The starting design was a helical minibinder of 63 residues, modelled with its first and third helices against a microcin J25-processing protein McjB C-terminal domain-containing protein from Sphingomonas.

Target sequence: MSPKTAPRLEDFALFAEACAALTLASLAVRFWPFRWIVASTRIGAGRQTALDPAPIALAVRRASRRLPWRIVCFQEGLATHWMLRGRGGAAQLHYGVRSDADRLSAHVWVSLWGQPVIGEEQADPHRCVATFPTPPLDA

Starting binder sequence: SPMRDFFIKILRIFVKNAHSKRFRKLRKRAKKILAKEDIDDEDLLELAMDVGKGIILYGPDDN

The two are predicted to dock like this:
């Protein structure tokens, strides 16, 4: 039996964590004021230099497909961001808005050290209006 | 600032087009802030973000 057919404890733990993070993110996006969501993006020291985001992003996408309520890019992005931050990753959450012929759309995506993690496939048509945590000015 | 002008544009489009009952409170807030002579930048940013949140969570209001 190949190793890829046997679930590992860390894969189940990531899935369970993603379910919890998405649940909390779903509550946060509905009930928290904007400033609390922004504050939550600063959790963690951001000192880790080696972190593979791919298993975390996969766990979030798997959990999104299985949870019984509507989950969109905001909850996926926020949950992924928190899971990376909890591991010391200096993840950034990006928020973009598109205005086209009197129609509005908005999108959320996540990067880690400038590399895309989740949600980047729809980022291009949106103007990035905020990044959290706010990057330092060119100092 | 260009970003301030962009947020004002977003709020104007939202007020013009977002007539669903789900957006009633946000639309009232947007109308109120746009009527002010001196719009506080922090209030403008927070409302623009709340509008974007609503759009992401509930989709565009097509009427």
């Amino acid at each position: 039996m190949s190793p890829k057919t046997a679930p590992r404890l860390e894969d189940f733990a990531l899935f369970a964590e993603a379910c919890a993070a998405l649940t909390l993110a779903s509550l946060a996006v509905r009930f928290w004021p904007f400033r609390w969501i922004v504050a939550s993006t600063r959790i963690g020291a951001g000192r880790q230099t080696a972190l593979d985001p791919a298993p975390i992003a996969l766990a979030v996408r798997r959990a999104s497909r299985r949870l019984p309520w509507r989950i969109v890019c905001f909850q996926e992005g926020l949950a992924t961001h928190w899971m990376l931050r909890g591991r010391g990753g200096a993840a950034q959450l990006h928020y973009g808005v598109r205005s086209d012929a009197d129609r509005l759309s908005a999108h959320v995506w996540v990067s880690l050290w400038g590399q895309p993690v989740i949600g980047e496939e729809q980022a291009d048509p949106h103007r990035c209006v905020a990044t959290f945590p706010t990057p330092p000015l060119d100092a | 600032s260009p970003m301030r002008d962009f947020f004002i544009k977003i709020l104007r489009i939202f007020v013009k087009n977002a007539h669903s009952k789900r957006f009633r409170k946000l639309r009232k807030r947007a109308k109120k802030i746009l009527a002010k002579e001196d719009i506080d930048d922090e209030d403008l940013l927070e409302l623009a973000m709340d509008v974007g949140k609503g759009i992401i969570l509930y989709g565009p209001d097509d009427n």

In helix 1, the binder's Met3, Phe6, Phe7 and Ile10 covered a strand surface that included the target's Val97, Leu104 and Val129. Helix 3 ran from target Phe34 past Tyr95 and Phe74 to Arg70. All structures and outcomes described here were computed, and none was confirmed by experiment. Each substitution was made in the best design up to that point, termed the working design, and compared with it.

For the p.Ile13Asn design, predicted binding was about the same. In helix 1, Ile13 had rested against target Asp102 and Leu104. Asparagine kept the Leu104 contact and formed hydrogen bonds to target Ser99 and the backbone of Asp100, which may have offset the lost hydrophobic surface. The substitution was not kept.

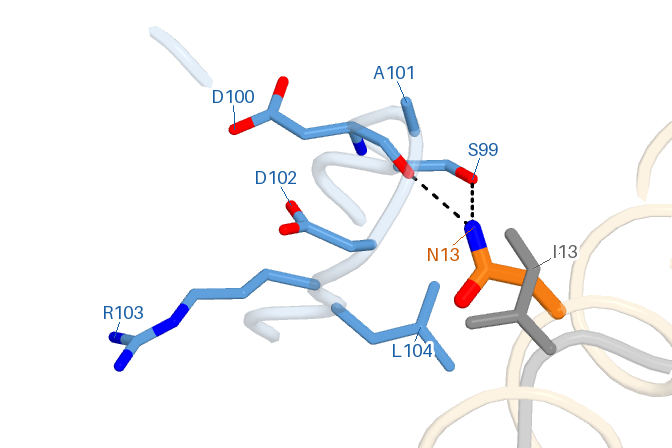
The p.Ile13Asn site, with the old side chain in gray, the new one in orange and target residues, including Ser99, Asp100, Asp102 and Leu104, in blue. Here and below, any dashes link polar atoms that lie close in one sampled model; the text counts only contacts that most of the models share.

The p.Glu46Tyr substitution seemed to help in the model. Glu46, in helix 3, had touched only Phe34 of the target, whereas tyrosine lay against Phe34, Arg35 and Val38. An aromatic ring probably covered this largely nonpolar helical patch better than a carboxylate could. This became the working design.

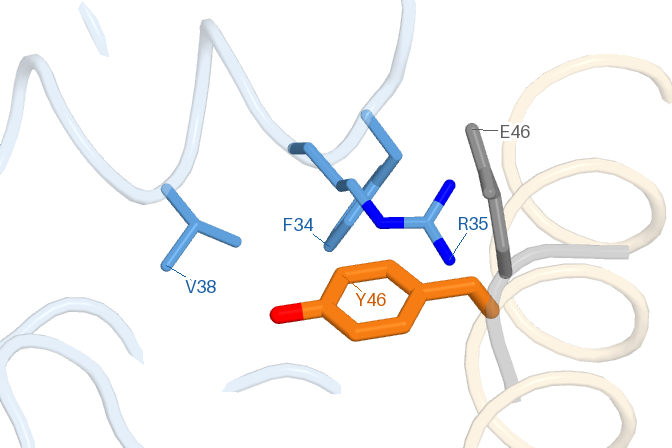
Substitution p.Glu46Tyr beside target Phe34, Arg35 and Val38.

With p.Lys53His, predicted affinity fell far below that of the working design. Lys53 had extended from helix 3 across target Phe74 to hydrogen-bond with the backbone of Val29 and Trp32, while its own backbone bonded to Tyr95. The histidine design could not be placed reliably, but a shorter, mostly neutral ring would plausibly fail to reach those backbone groups.

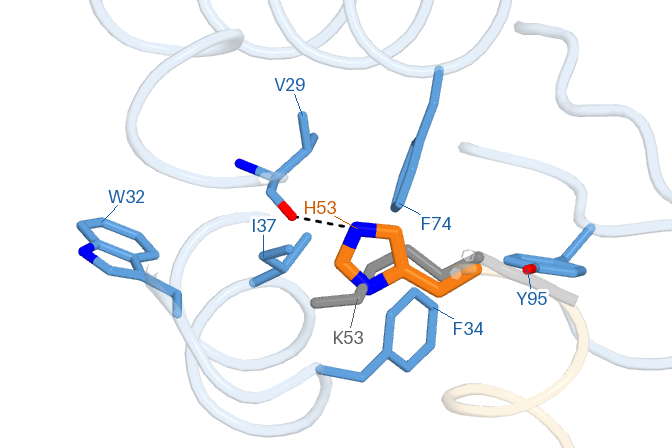
Substitution p.Lys53His among target Val29, Trp32, Phe74 and Tyr95.

The p.Lys16Trp design was predicted to bind worse. Lys16, in helix 1, had formed a salt bridge with Asp102 in a target loop. Tryptophan removed the charge and found no lasting contact in exchange, which likely accounted for the decline.

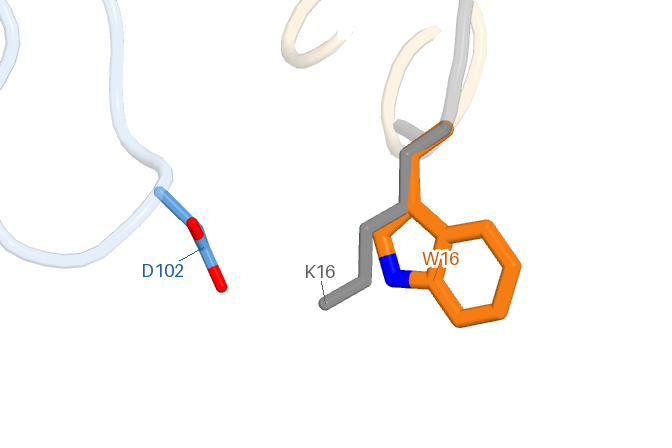
Substitution p.Lys16Trp with target Asp102.

The p.Met49Val substitution appeared to hurt modelled binding. From helix 3, Met49 had nestled against target Phe34, Tyr95, Val129 and Ala130, with a backbone hydrogen bond to Tyr95. No dependable binding arrangement emerged for valine. Being short and branched at the beta carbon, it may have underfilled the site or destabilized the helix.

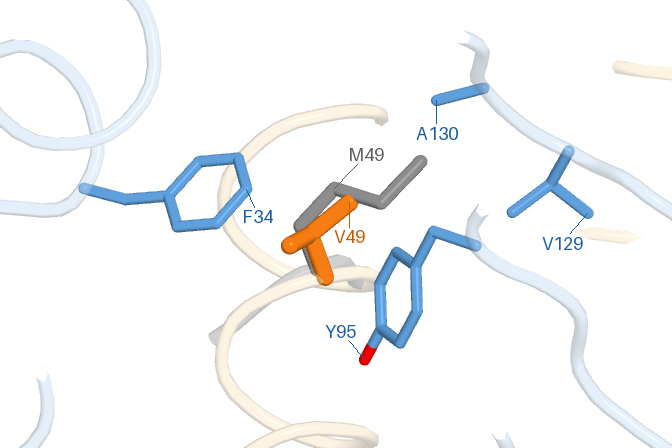
Substitution p.Met49Val among target Phe34, Tyr95, Val129 and Ala130.

With p.Asp43Val, computed affinity stayed near that of the working design. Asp43, in helix 3, had only grazed target Arg35, and valine made no persistent contact, so little seemed to be at stake. Aspartate was retained.

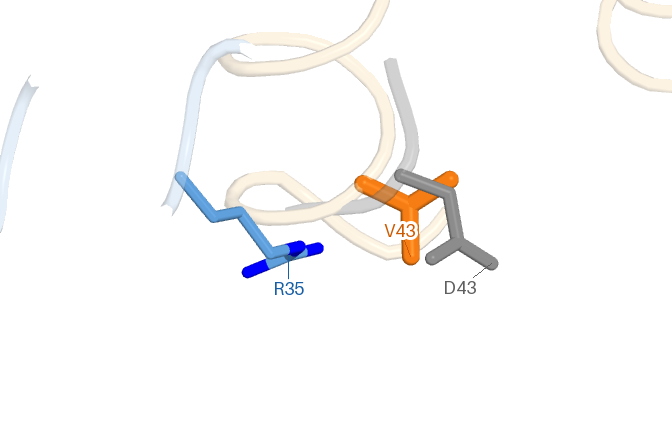
Substitution p.Asp43Val with target Arg35.

For the p.Leu57Arg design, the predicted interface was weaker. Leu57, in helix 3, had leaned on target Val29 and made a backbone hydrogen bond to Arg70. Arginine kept that bond but lay against target Arg30 instead of Val29, where the two positive charges may have repelled each other.

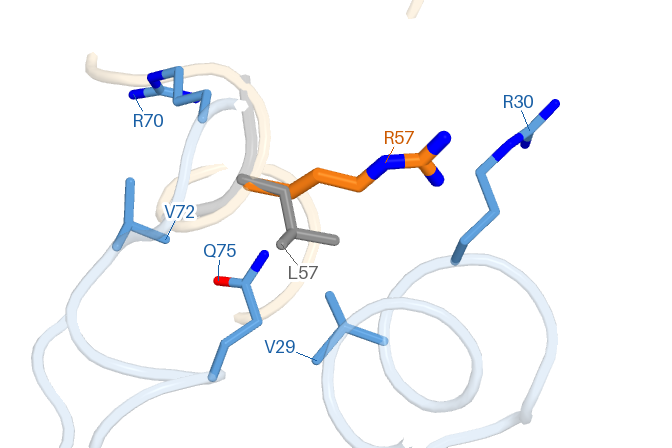
Substitution p.Leu57Arg beside target Val29, Arg30 and Arg70.

The p.Val51Glu substitution seemed to hurt predicted binding severely. Val51 had made only marginal contact with target Leu104, and the new design had no trustworthy placement, so the contacts did not explain the loss. One possibility is that the charge disturbed the packing of helix 3 within the binder itself.

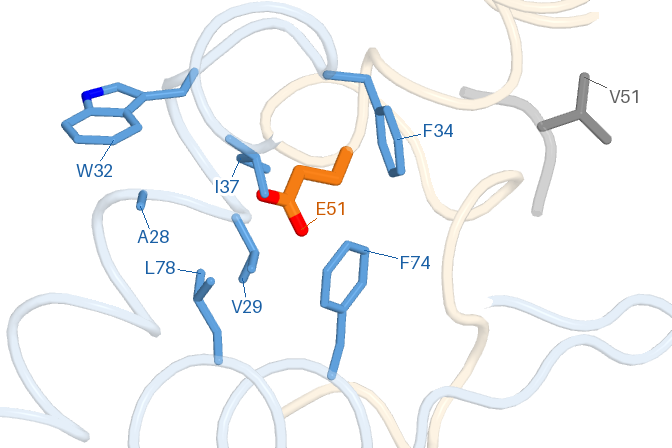
The p.Val51Glu design laid onto the earlier design's pose, with target residues including Val29, Trp32, Phe34 and Phe74.

With p.Pro60Ala, expected affinity was essentially retained. This binder loop position brushed target Leu104 as proline and Arg70 as alanine, and neither contact appeared to contribute much. The working design was left unchanged.

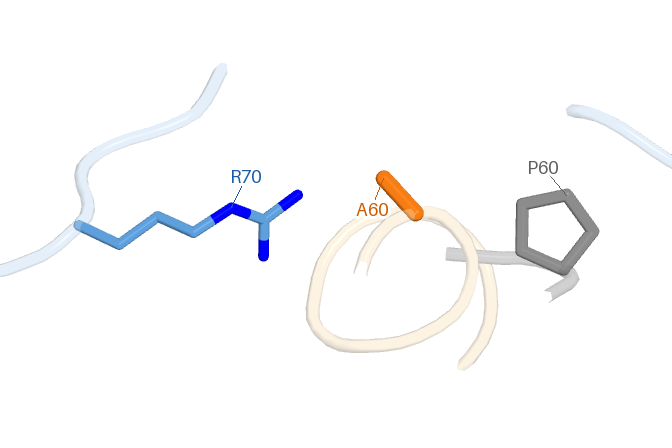
Substitution p.Pro60Ala with target Arg70, the old binder laid onto the new pose.

The p.Lys53Arg design was predicted to bind better. Arginine reproduced the contacts of lysine, including the hydrogen bonds to the target backbone at Val29 and Trp32, the packing against Phe74 and the backbone bond to Tyr95. The contacts alone therefore did not explain the gain. Arginine has the reach and stable positive charge that histidine lacks, and its broad guanidinium group may have offered better bonding geometry than lysine. Arg53 joined Tyr46 in the working design.

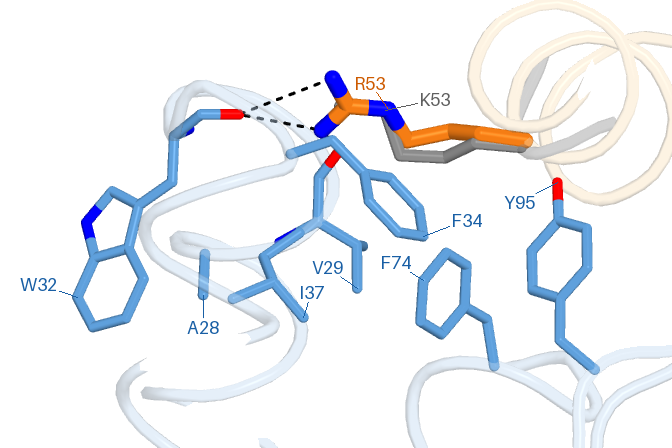
Substitution p.Lys53Arg among target Val29, Trp32, Phe74 and Tyr95.

The p.Leu57Phe substitution appeared harmful in the model. Phenylalanine preserved the backbone bond to target Arg70 but lost contact with Val29, which the binder's Arg53 now touched. Hydrophobicity alone seemed insufficient here, perhaps because a rigid ring fitted less well than leucine.

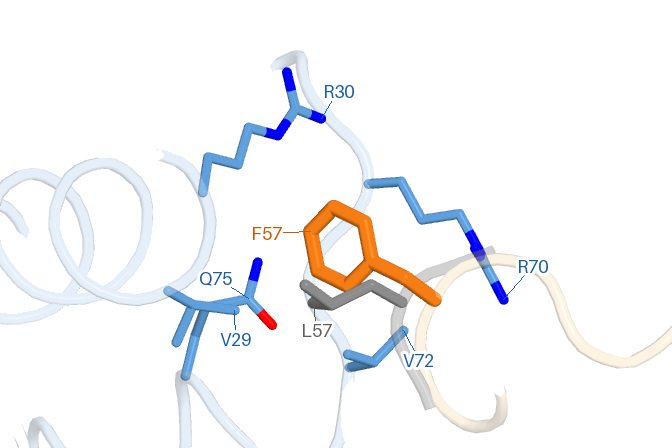
Substitution p.Leu57Phe beside target Val29, Arg30 and Arg70.

With p.Ile56Asp, predicted affinity dropped sharply. Ile56, in helix 3, had filled a site formed by target Val72, Cys73, Phe74, Ala106 and His107, of which aspartate reached only Val72. Binder Arg53 gained a contact with target Val29, but the lost packing and the cost of putting a charge in a mostly nonpolar site probably far outweighed it.

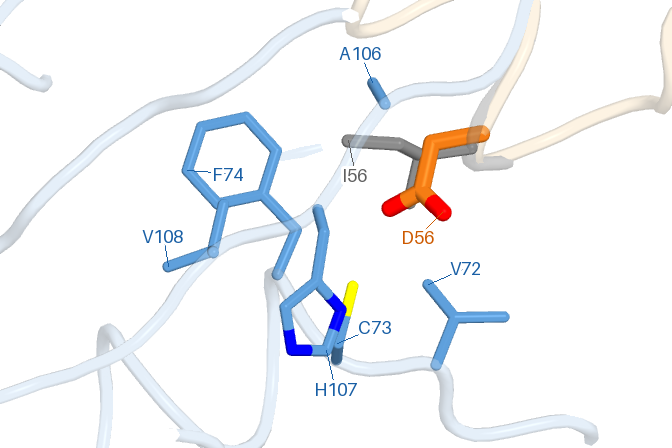
Substitution p.Ile56Asp among target Val72, Cys73, Phe74, Ala106 and His107.

The p.Ala18Val design was computed to bind much as before. Neither side chain at this binder loop position engaged the target consistently, and alanine was kept.

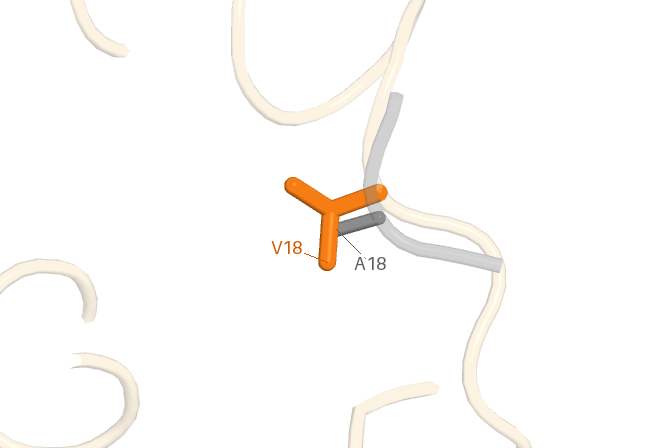
Substitution p.Ala18Val, with no target residue close enough to be drawn.

The p.Asn63Glu substitution seemed to do little to predicted binding. The binder's C-terminal residue had no stable partner on the target with or without the added charge, and the substitution was not carried forward.

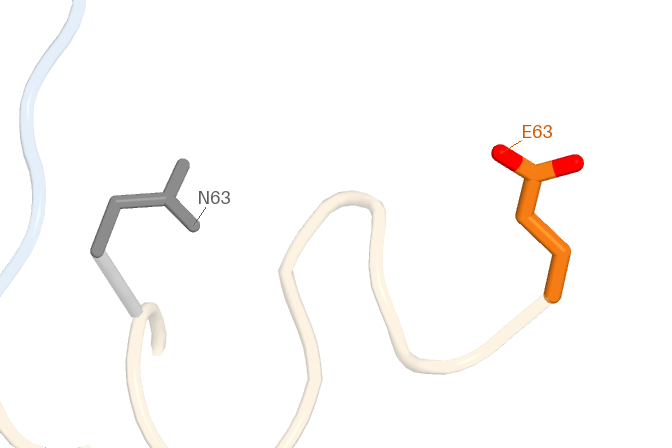
Substitution p.Asn63Glu, with the old binder laid onto the new pose and no target residue near enough to be drawn.

With p.Leu57Arg, now made alongside Arg53, computed affinity was again diminished. This time Arg57 kept the contact with target Val29 as well as the backbone bond to Arg70, and binder Arg53 also touched Val29. Loss of that packing could thus not explain both arginine designs. Both placed Arg57 against target Arg30, making charge repulsion the likelier cause.

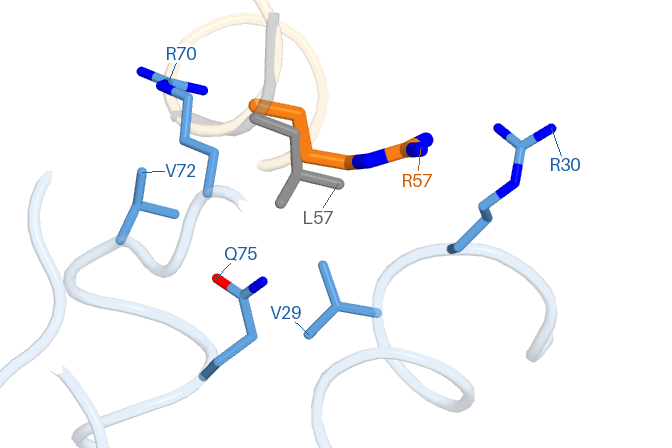
Substitution p.Leu57Arg with target Val29, Arg30, Arg70, Val72 and Gln75.

The p.Met49Leu design was predicted to bind far better. In the working design, Met49 had contacted target Phe34, Tyr95, Ala130 and Phe132. Leucine kept only Phe34 and Tyr95, including the backbone bond to the latter, while binder Glu42 came to rest against target Arg35. These contacts did not readily explain so large a gain. Leucine is less flexible than methionine, yet longer and better suited to a helix than valine, so it may have sat more stably against the two aromatic rings. The substitution was kept.

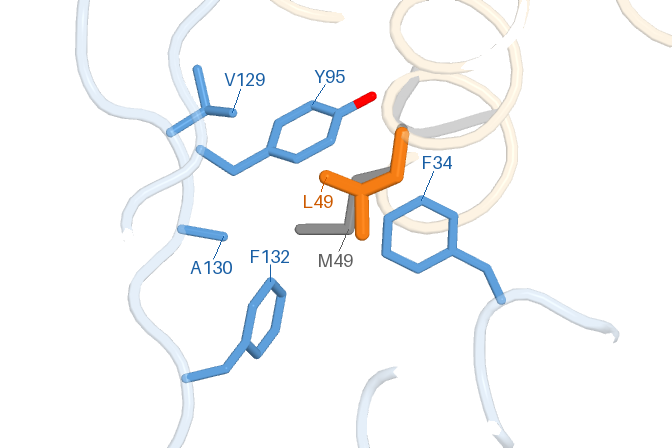
Substitution p.Met49Leu among target Phe34, Tyr95, Ala130 and Phe132.

The best design overall was p.Glu46Tyr/p.Met49Leu/p.Lys53Arg, which had a confidently modelled interface and was predicted to bind far better than the starting design.

Final binder sequence: SPMRDFFIKILRIFVKNAHSKRFRKLRKRAKKILAKEDIDDEDLLYLALDVGRGIILYGPDDN

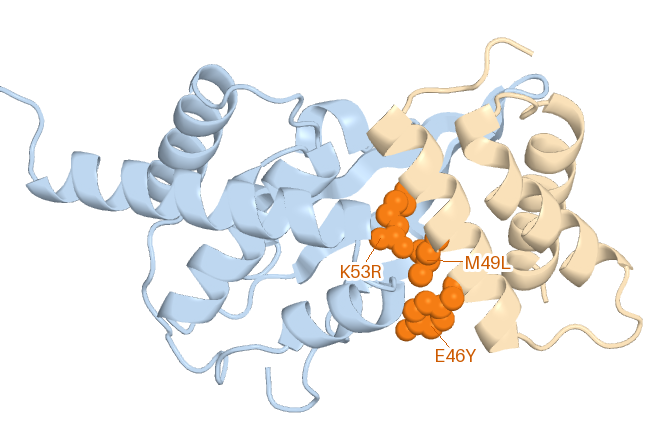
The whole final complex, with the target in pale blue, the binder in pale orange and side chains that differ from the start as orange spheres.

Taken together, the predictions favored a binder anchored through helix 3. They preferred tyrosine at position 46 over the target's Phe34, Arg35 and Val38, and leucine at 49 against Phe34 and Tyr95. Position 53 called for a long, positive hydrogen-bond donor, with arginine the best tried, to reach the target backbone at Val29 and Trp32. Aliphatic side chains suited the rest of the helix, with Ile56 in the site around target Phe74 and Ala106, and Leu57 beside target Val29. In helix 1, the favored design kept its hydrophobic face on the target strands and Lys16 paired with target Asp102.

The substitutions tried at binder positions 13, 18, 43, 60 and 63 mattered little. The predictions disfavored acidic residues at 51 and 56, valine at 49, histidine at 53, tryptophan in place of the salt bridge at 16, and, at 57, either a phenyl ring or a positive charge next to the target's Arg30.